Nanobody substitutions against a helix-turn-helix protein from Eubacteriales

The surface this nanobody covers is made of helices and neighbouring loops, with hydrophobic side chains lying among amides and acids. It belongs to the target, a helix-turn-helix protein from Eubacteriales, whose sequence here may be a single domain.

Target sequence: MSENTNRVLLRMQELLAERDWSIYKLAKESDIPYSSVNNIFIRNTCPTIVSLEKICKGFDVTLSEFFSYDTPIKQRTDLSTKERKIIHKYRELPRNDKKILEAYLDGLLKK

Starting nanobody: QVQLQESGGGLVQAGGSLRLSCAASGSTHRIQSSGWYRQAPGKEREFVAGILSSGSTTYADSVKGRFTISRDNDTVYLQMNSLKPEDTAVYYCAATLYFINPRSGLYLYWGQGTQVTVSS

Computed backbone of the complex, before any changes:
Amino acid sequence: MSENTNRVLLRMQELLAERDWSIYKLAKESDIPYSSVNNIFIRNTCPTIVSLEKICKGFDVTLSEFFSYDTPIKQRTDLSTKERKIIHKYRELPRNDKKILEAYLDGLLKK
Amino acid sequence: QVQLQESGGGLVQAGGSLRLSCAASGSTHRIQSSGWYRQAPGKEREFVAGILSSGSTTYADSVKGRFTISRDNDTVYLQMNSLKPEDTAVYYCAATLYFINPRSGLYLYWGQGTQVTVSS
Repeated sequence: MSENTNRVLLRMQELLAERDWSIYKLAKESDIPYSSVNNIFIRNTCPTIVSLEKICKGFDVTLSEFFSYDTPIKQRTDLSTKERKIIHKYRELPRNDKKILEAYLDGLLKK
Repeated sequence: QVQLQESGGGLVQAGGSLRLSCAASGSTHRIQSSGWYRQAPGKEREFVAGILSSGSTTYADSVKGRFTISRDNDTVYLQMNSLKPEDTAVYYCAATLYFINPRSGLYLYWGQGTQVTVSS
């Protein structure tokens, strides 16, 4: 009961510390009011499923990754900061522009 | 990114005093909450005292009036007076990067512990 809530809140702290984020930064990235996120820690309460899904989106992790308490995130994502930025830009491209980028990269690799 | 090391434990007669120290190293400027917990053999770890970077302090009822938590830069202290055999335990220092409820135990970083033994 409180042990399960404690592990969720500790996991949130782990992910915040990895990113060097404040509670305010998490609230912004999760689209959750600052007071709501802050109260989770102050009141030691379990977030709702809806809130947890938003928090995971803010951290850019899946629920599976969130609950993998003993598995470091960086083992699953071995990409550098620069590589992660490139992937985010690619995901925002329209489908036709993705094809153009892929062809360009193939050309640079002489394939 | 924070490492904690306790010191100052030992054997003391009932009624005596000890002062525990918790030295922090690493990213210590980011610490917002610190505290002391203790665990006696066969018992669950229990809250003793907590201190926030604001200076606010909290104590377990069993130690209130006898123990004082304080902080000086990167070192957190626990002054333990009027010690009782019931205070015999391993004392753990803890810290985290966020303001938390000190009784929650939601600290990211823990020391290795220091033994305090109070003989009757």

Every structure and outcome below is computed, and none is measured. Residues are numbered sequentially along each chain, without an antibody numbering scheme. All substitutions are in the binder, and each variant is made from and compared with the best design so far, called the reference.

1. With Leu97Arg/Tyr107Phe, would the binder hold the target more firmly? No, it is predicted to hold about as firmly as before. In the binder's CDR3 loop, Leu97 only grazes target Ala17, whereas Arg97 forms a salt bridge with target Asp20. Either ring at 107 just brushes target Leu10. The new charge pair may only repay the cost of shedding its water. The starting design remains the reference.

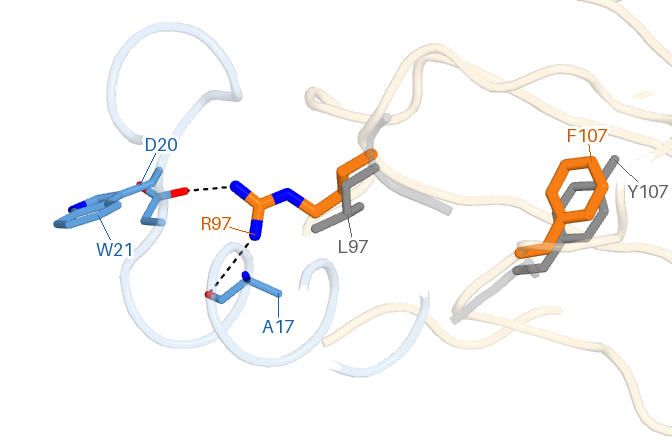
Leu97Arg/Tyr107Phe, with old side chains in gray, new ones in orange, and target Ala17, Asp20 and Trp21 in blue. The close-ups each come from a single predicted structure, whose polar contacts are dashed; the text follows the consensus of the predictions, so the two can differ.

2. Compare Thr96Ser/Phe99Leu with the reference: which binds more tightly? Neither; the predictions look equivalent. Serine keeps a hydroxyl at CDR3 position 96 and preserves the hydrogen bond to target Gln13. Leu99, like the phenylalanine it replaces, hardly reaches target Phe41 and Ile42. Binder Leu106 gains packing against target Leu10 without evident benefit, and neither substitution is kept.

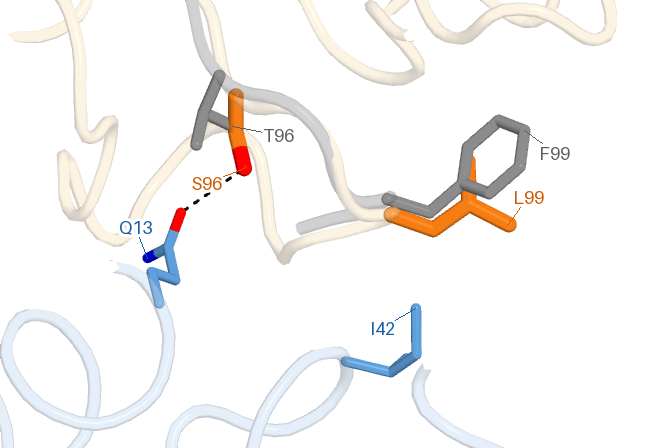
Thr96Ser/Phe99Leu with target Gln13 and Ile42.

3. True or false: Thr96Leu/Leu108Thr weakens binding. True, predicted binding is far weaker. In the reference, Thr96 hydrogen-bonds to target Gln13, and Leu108, also in CDR3, rests against target Gln13 and Glu14. The variant cannot be placed reliably on the target. Leucine has no hydroxyl and threonine offers less hydrophobic surface, so either change could be responsible. Both are dropped.

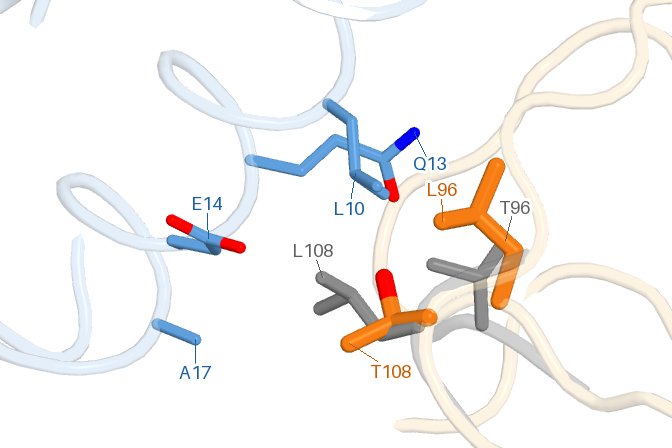
Thr96Leu/Leu108Thr laid onto the reference pose, with target Leu10, Gln13, Glu14 and Ala17.

4. How does Leu106Lys/Leu108Phe compare with the reference in affinity? It is predicted to fall far short. The binder's CDR3 residue Leu106 lies against target Asn6 and Leu9, and its backbone hydrogen-bonds to target Gln13. Lysine would bring a charge beside that hydrophobic leucine, while a ring at 108 might crowd target Gln13 and Glu14. No dependable pose emerges to settle the cause, and the reference stands.

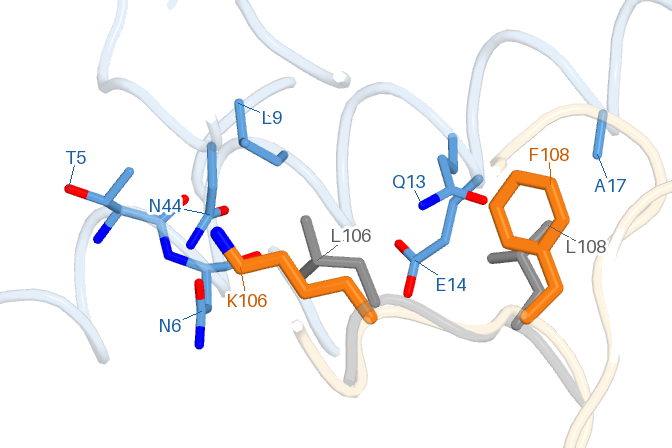
Leu106Lys/Leu108Phe laid onto the reference pose, with target Asn6, Leu9, Gln13 and Glu14.

5. Would Thr96Tyr/Leu106Ala give a firmer hold? No, the computed hold is much less firm, and the binding arrangement is uncertain. Tyrosine is probably too long to reproduce threonine's hydrogen bond to target Gln13, and alanine removes most of the side chain that meets target Asn6 and Leu9. The pair is discarded.

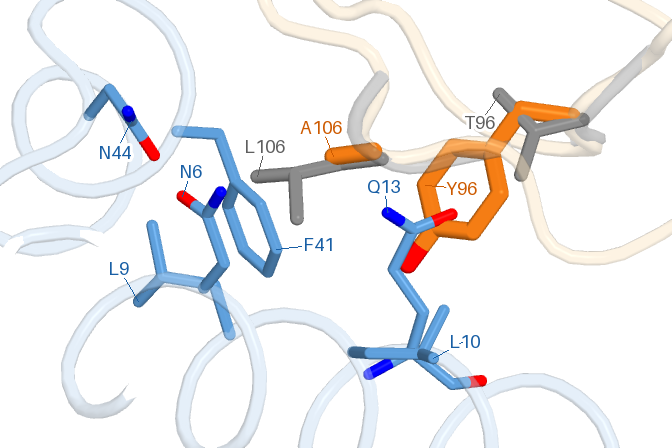
Thr96Tyr/Leu106Ala laid onto the reference pose, with target Asn6, Leu9, Gln13 and Phe41.

6. Which binds more tightly, Leu106Asn or the reference? The Leu106Asn variant, by prediction. Asparagine keeps the packing against target Asn6 and Leu9 and the backbone hydrogen bond to target Gln13. It adds hydrogen bonds to the backbone of target Asn6 and to target Asn44, while binder Arg30 gains packing against target Asp20. An amide of roughly leucine's size seems to fill the same space while satisfying nearby polar groups. This variant becomes the reference.

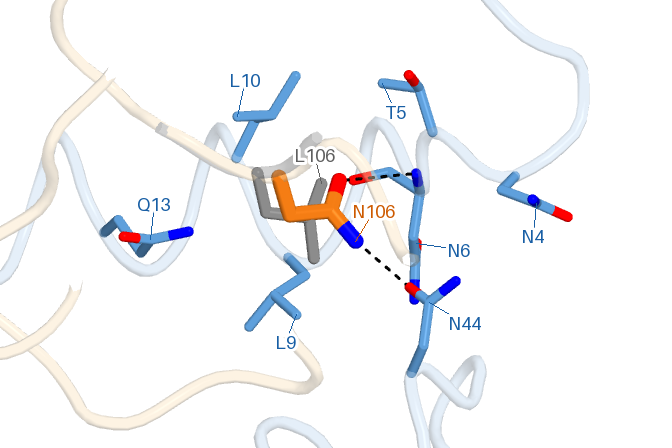
Leu106Asn with target Asn6, Leu9, Gln13 and Asn44.

7. True or false: Tyr107Phe/Leu108Val makes a weaker binder. True, it is modelled as far weaker. Position 107 still only skims target Leu10. Val108 keeps contact with target Gln13 but loses Glu14, and a hydrogen bond between the backbones of binder Asn101 and target Phe41 disappears. Because variant 1 tolerates Tyr107Phe, the shorter valine is the likelier cause. Neither is carried forward.

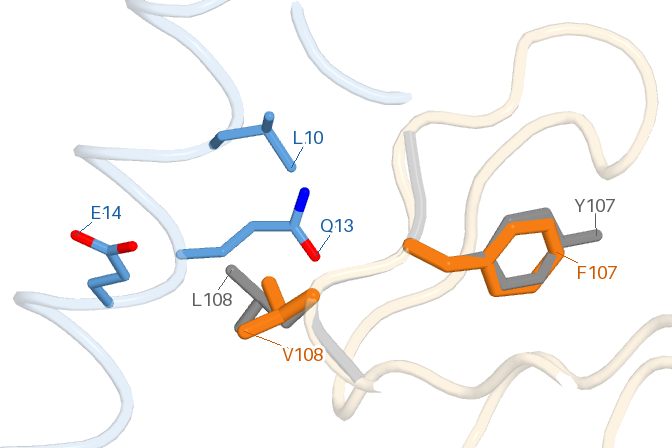
Tyr107Phe/Leu108Val, with the old binder laid onto the new pose beside target Leu10, Gln13 and Glu14.

8. Where does Leu108Ile stand against the reference in affinity? Its predicted affinity falls short. Like valine, isoleucine meets target Gln13 but not Glu14, and the backbone bond from binder Asn101 to target Phe41 is again lost. Isoleucine is leucine's size but branches closer to the backbone, which suggests that shape matters here. Leu108 stays.

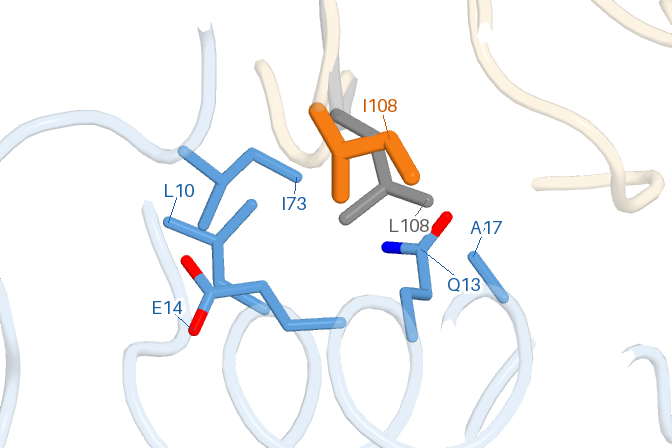
Leu108Ile, with the old binder laid onto the new pose beside target Leu10, Gln13, Glu14 and Ala17.

9. Given Phe99Glu/Asn106Asp, would the binder hold on more firmly? No, far less firmly in the prediction, which yields no trustworthy pose. Glu99 would put a charge near hydrophobic target Phe41 and Ile42. Asp106 keeps asparagine's shape but lacks the amide donor that probably bonds to the backbone of target Asn6. Either could be costly, and both are dropped.

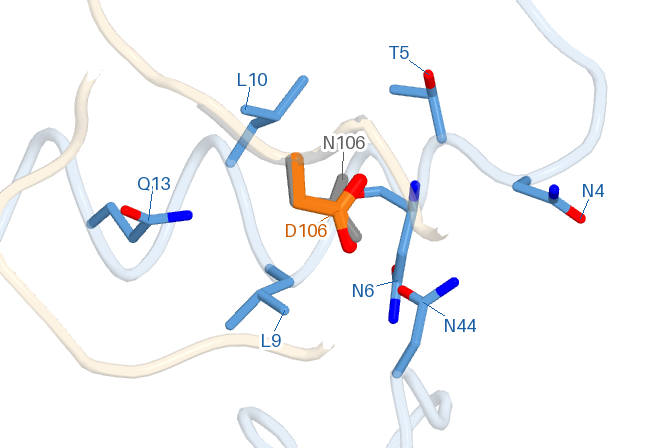
Asn106Asp laid onto the reference pose, with target Asn6, Leu9, Gln13 and Asn44.

10. Set Leu97Phe/Asn106Lys beside the reference: which binds more tightly? The reference does, by a wide computed margin. Its Leu97 packs against target Ala17, and its Asn106 bonds to target Asn6 and Asn44. The variant's placement is unresolved. A long, charged lysine may fit poorly where the compact amide sits, although this pair does not separate the two effects. The reference is unchanged.

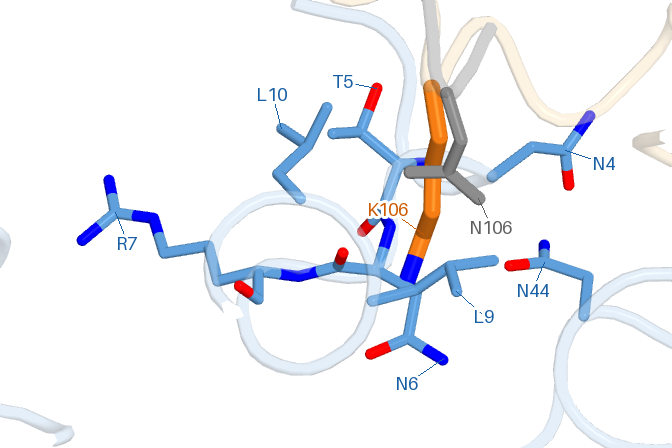
Asn106Lys laid onto the reference pose, with target Asn6, Arg7, Leu9 and Asn44.

11. True or false: Leu108Pro weakens the binder's hold. True, the expected hold is far weaker, with no convincing pose. Proline lacks leucine's reach toward target Gln13 and Glu14. It also restricts the backbone and removes its amide hydrogen, which may distort the end of CDR3. Leucine is retained.

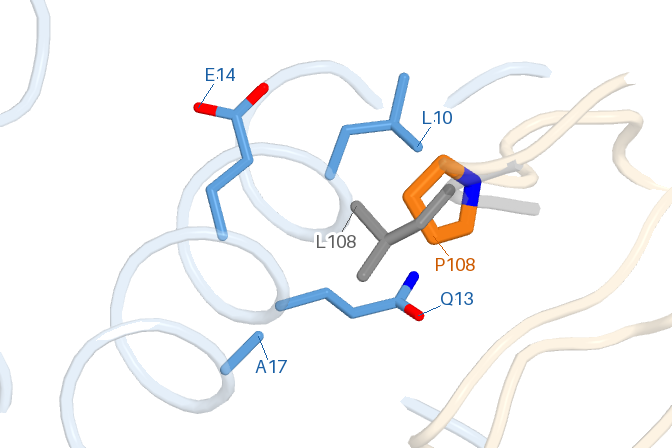
Leu108Pro laid onto the reference pose, with target Leu10, Gln13, Glu14 and Ala17.

12. How does the affinity of Thr96Ser/Leu108Tyr compare with that of the reference? It is predicted to be far lower. Ser96 still hydrogen-bonds to target Gln13, and Tyr108 still lies against target Gln13 and Glu14, so the contacts do not explain the loss. The tolerance of serine in variant 2 points tentatively to the tyrosine. Neither is kept.

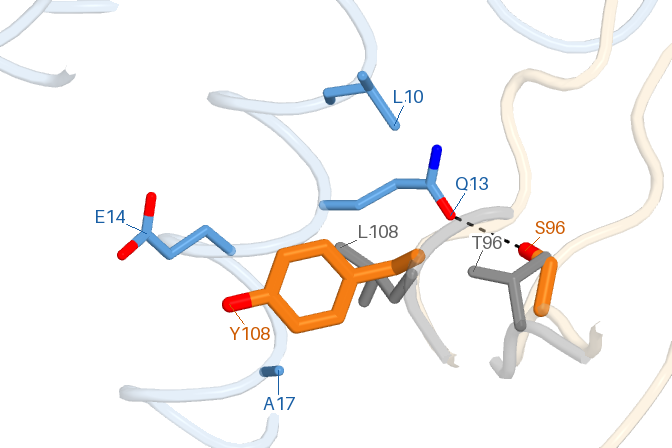
Thr96Ser/Leu108Tyr with target Leu10, Gln13, Glu14 and Ala17.

13. Would Leu108Phe alone make the hold firmer? No, the modelled hold is far less firm, and the binder's position is uncertain. This single substitution shows that hydrophobicity is not enough at 108. A broad, rigid ring probably fits against target Gln13 and Glu14 less well than leucine, which stays.

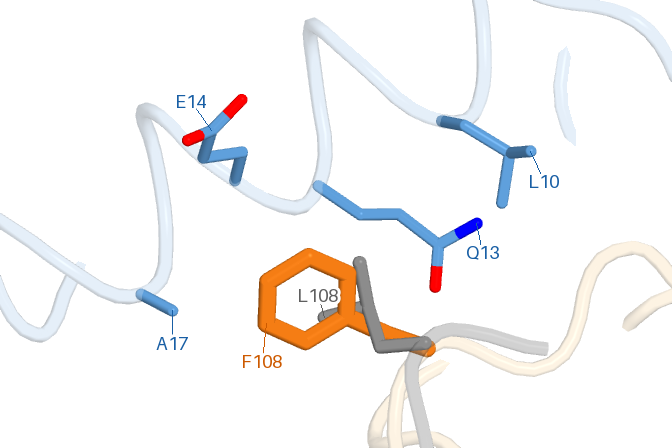
Leu108Phe with target Leu10, Gln13, Glu14 and Ala17.

14. Between Arg30Leu/Asn101Phe and the reference, which binds more tightly? The reference is predicted to, by far, and the variant has no reliable placement. Leucine at CDR1 position 30 cannot make arginine's salt bridge with target Asp20. Binder Asn101 bonds to target Phe41 through its backbone, which phenylalanine could also do unless its bulk reshapes CDR3. The effects cannot be separated, and both substitutions are dropped.

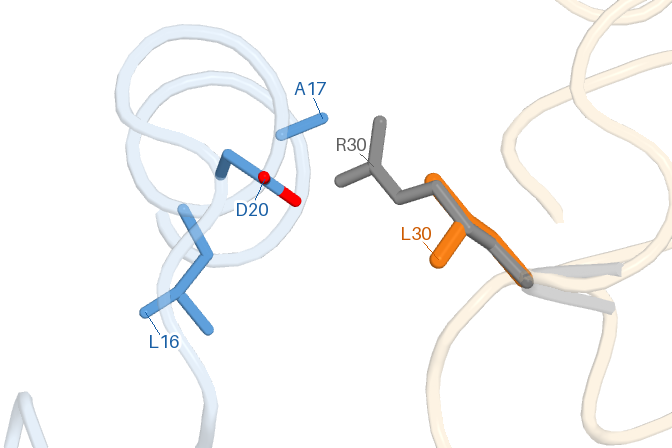
Arg30Leu laid onto the reference pose, with target Leu16, Ala17 and Asp20.

15. True or false: Ser104Leu/Tyr107Gln weakens binding. True, computed binding is much weaker, and no pose is well supported. In the reference's CDR3, Ser104 sits against target Asn44, while Tyr107 scarcely meets target Leu10. Leucine may suit that polar neighbour poorly, or glutamine may support the loop less well than a more hydrophobic residue. The reference stands.

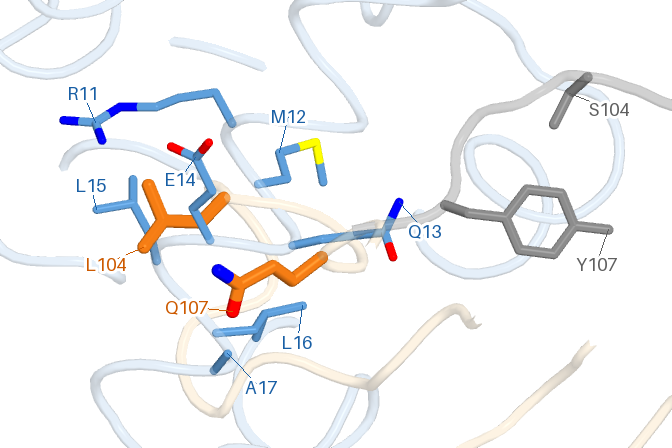
Ser104Leu/Tyr107Gln laid onto the reference pose, with target Arg11 through Ala17.

16. How does Asn106Phe/Leu108Phe measure up to the reference in affinity? It falls far short in the prediction, without a credible pose. Phe106 cannot make the side-chain hydrogen bonds to target Asn6 and Asn44. However, Leu108Phe is damaging alone in variant 13, so any added cost at 106 is unknown. Both are discarded.

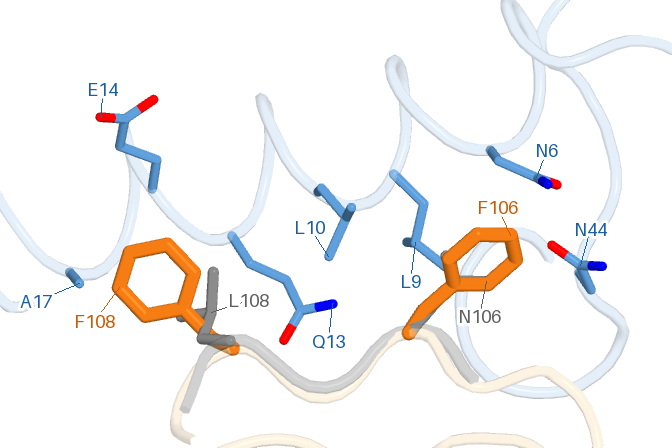
Asn106Phe/Leu108Phe with target Asn6, Leu9, Gln13, Glu14 and Asn44.

17. With Leu97Phe/Phe99Val, would the binder hold the target more firmly? Yes, it is predicted to. Phe97 packs against target Ala17 as leucine does, and Val99 settles against target Ile42, which the larger ring only grazes. The compact valine may allow a closer hydrophobic fit, though neither substitution can be credited alone. Tolerance of Phe97 here also makes lysine the likelier problem in variant 10. Both substitutions enter the reference.

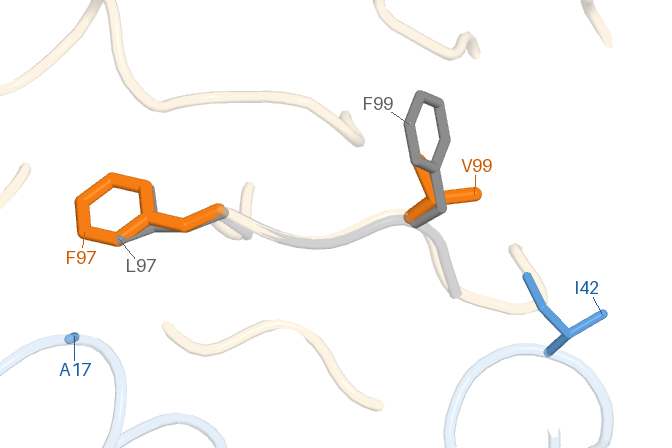
Leu97Phe/Phe99Val with target Ala17 and Ile42.

18. Compare Ser104Asp/Tyr107Met with the reference: which binds more tightly? The variant does, according to the prediction. Asp104 lies against target Asn44 as serine does, and Met107 remains marginal to target Leu10, so these contacts do not explain the gain. Binder Ile100 now packs against target Phe41, while binder Asn101 loses its backbone bond to that residue. The loop may have shifted toward hydrophobic contact, and losing that bond is probably not enough to explain variants 7 and 8. Both substitutions are kept.

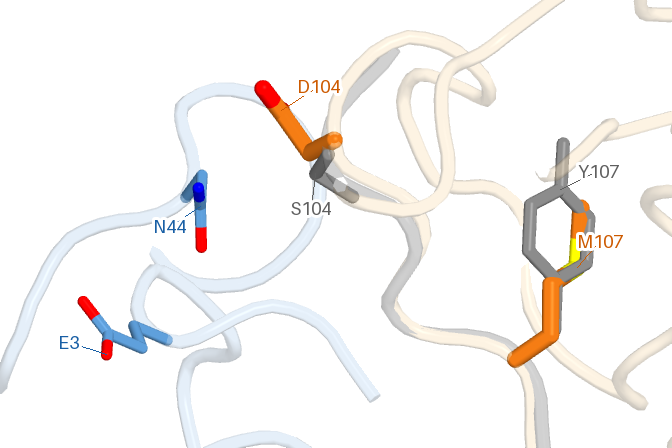
Ser104Asp/Tyr107Met with target Glu3 and Asn44.

The best design overall is variant 18, carrying Leu97Phe/Phe99Val/Ser104Asp/Leu106Asn/Tyr107Met. Its predicted binding is far better than that of the starting nanobody, and its interface is modelled with confidence.

Final sequence: QVQLQESGGGLVQAGGSLRLSCAASGSTHRIQSSGWYRQAPGKEREFVAGILSSGSTTYADSVKGRFTISRDNDTVYLQMNSLKPEDTAVYYCAATFYVINPRDGNMLYWGQGTQVTVSS

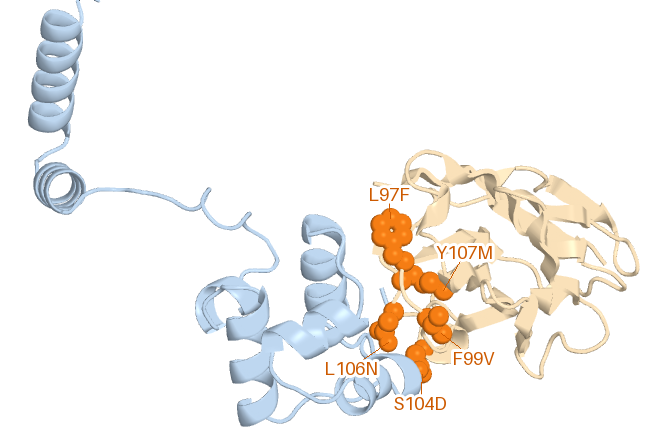
The whole final complex, with the target in pale blue, the binder in pale orange, and side chains that differ from the start as orange spheres.

The predictions favor a binder whose CDR3 gathers around target Gln13, using binder Thr96, Tyr98, Asn106 and Leu108. Position 106 does best with asparagine, which adds hydrogen bonds to target Asn6 and Asn44 while still covering Leu9. Position 108 favors leucine against target Gln13 and Glu14, with even isoleucine falling short, and position 96 appears to suit a small side chain with a hydroxyl. Binder Tyr98, never varied, also packs against target Leu16, Ile23 and Phe41 and bonds to the backbone of target Ala17 and Trp21.

Around this centre, the favored design sets hydrophobic binder residues 97, 99 and 100 against target Ala17, Ile42 and Phe41, respectively. It pairs binder Arg30 with target Asp20 and has a small polar or acidic residue at 104 beside target Asn44, while 107 accepts an aromatic ring or methionine. The predictions argue most directly against proline, rings or early branching at 108. On the weaker evidence of paired substitutions, they also discourage bulk at 96, charge at 99 or 106, leucine at 104, and removal of the arginine at 30.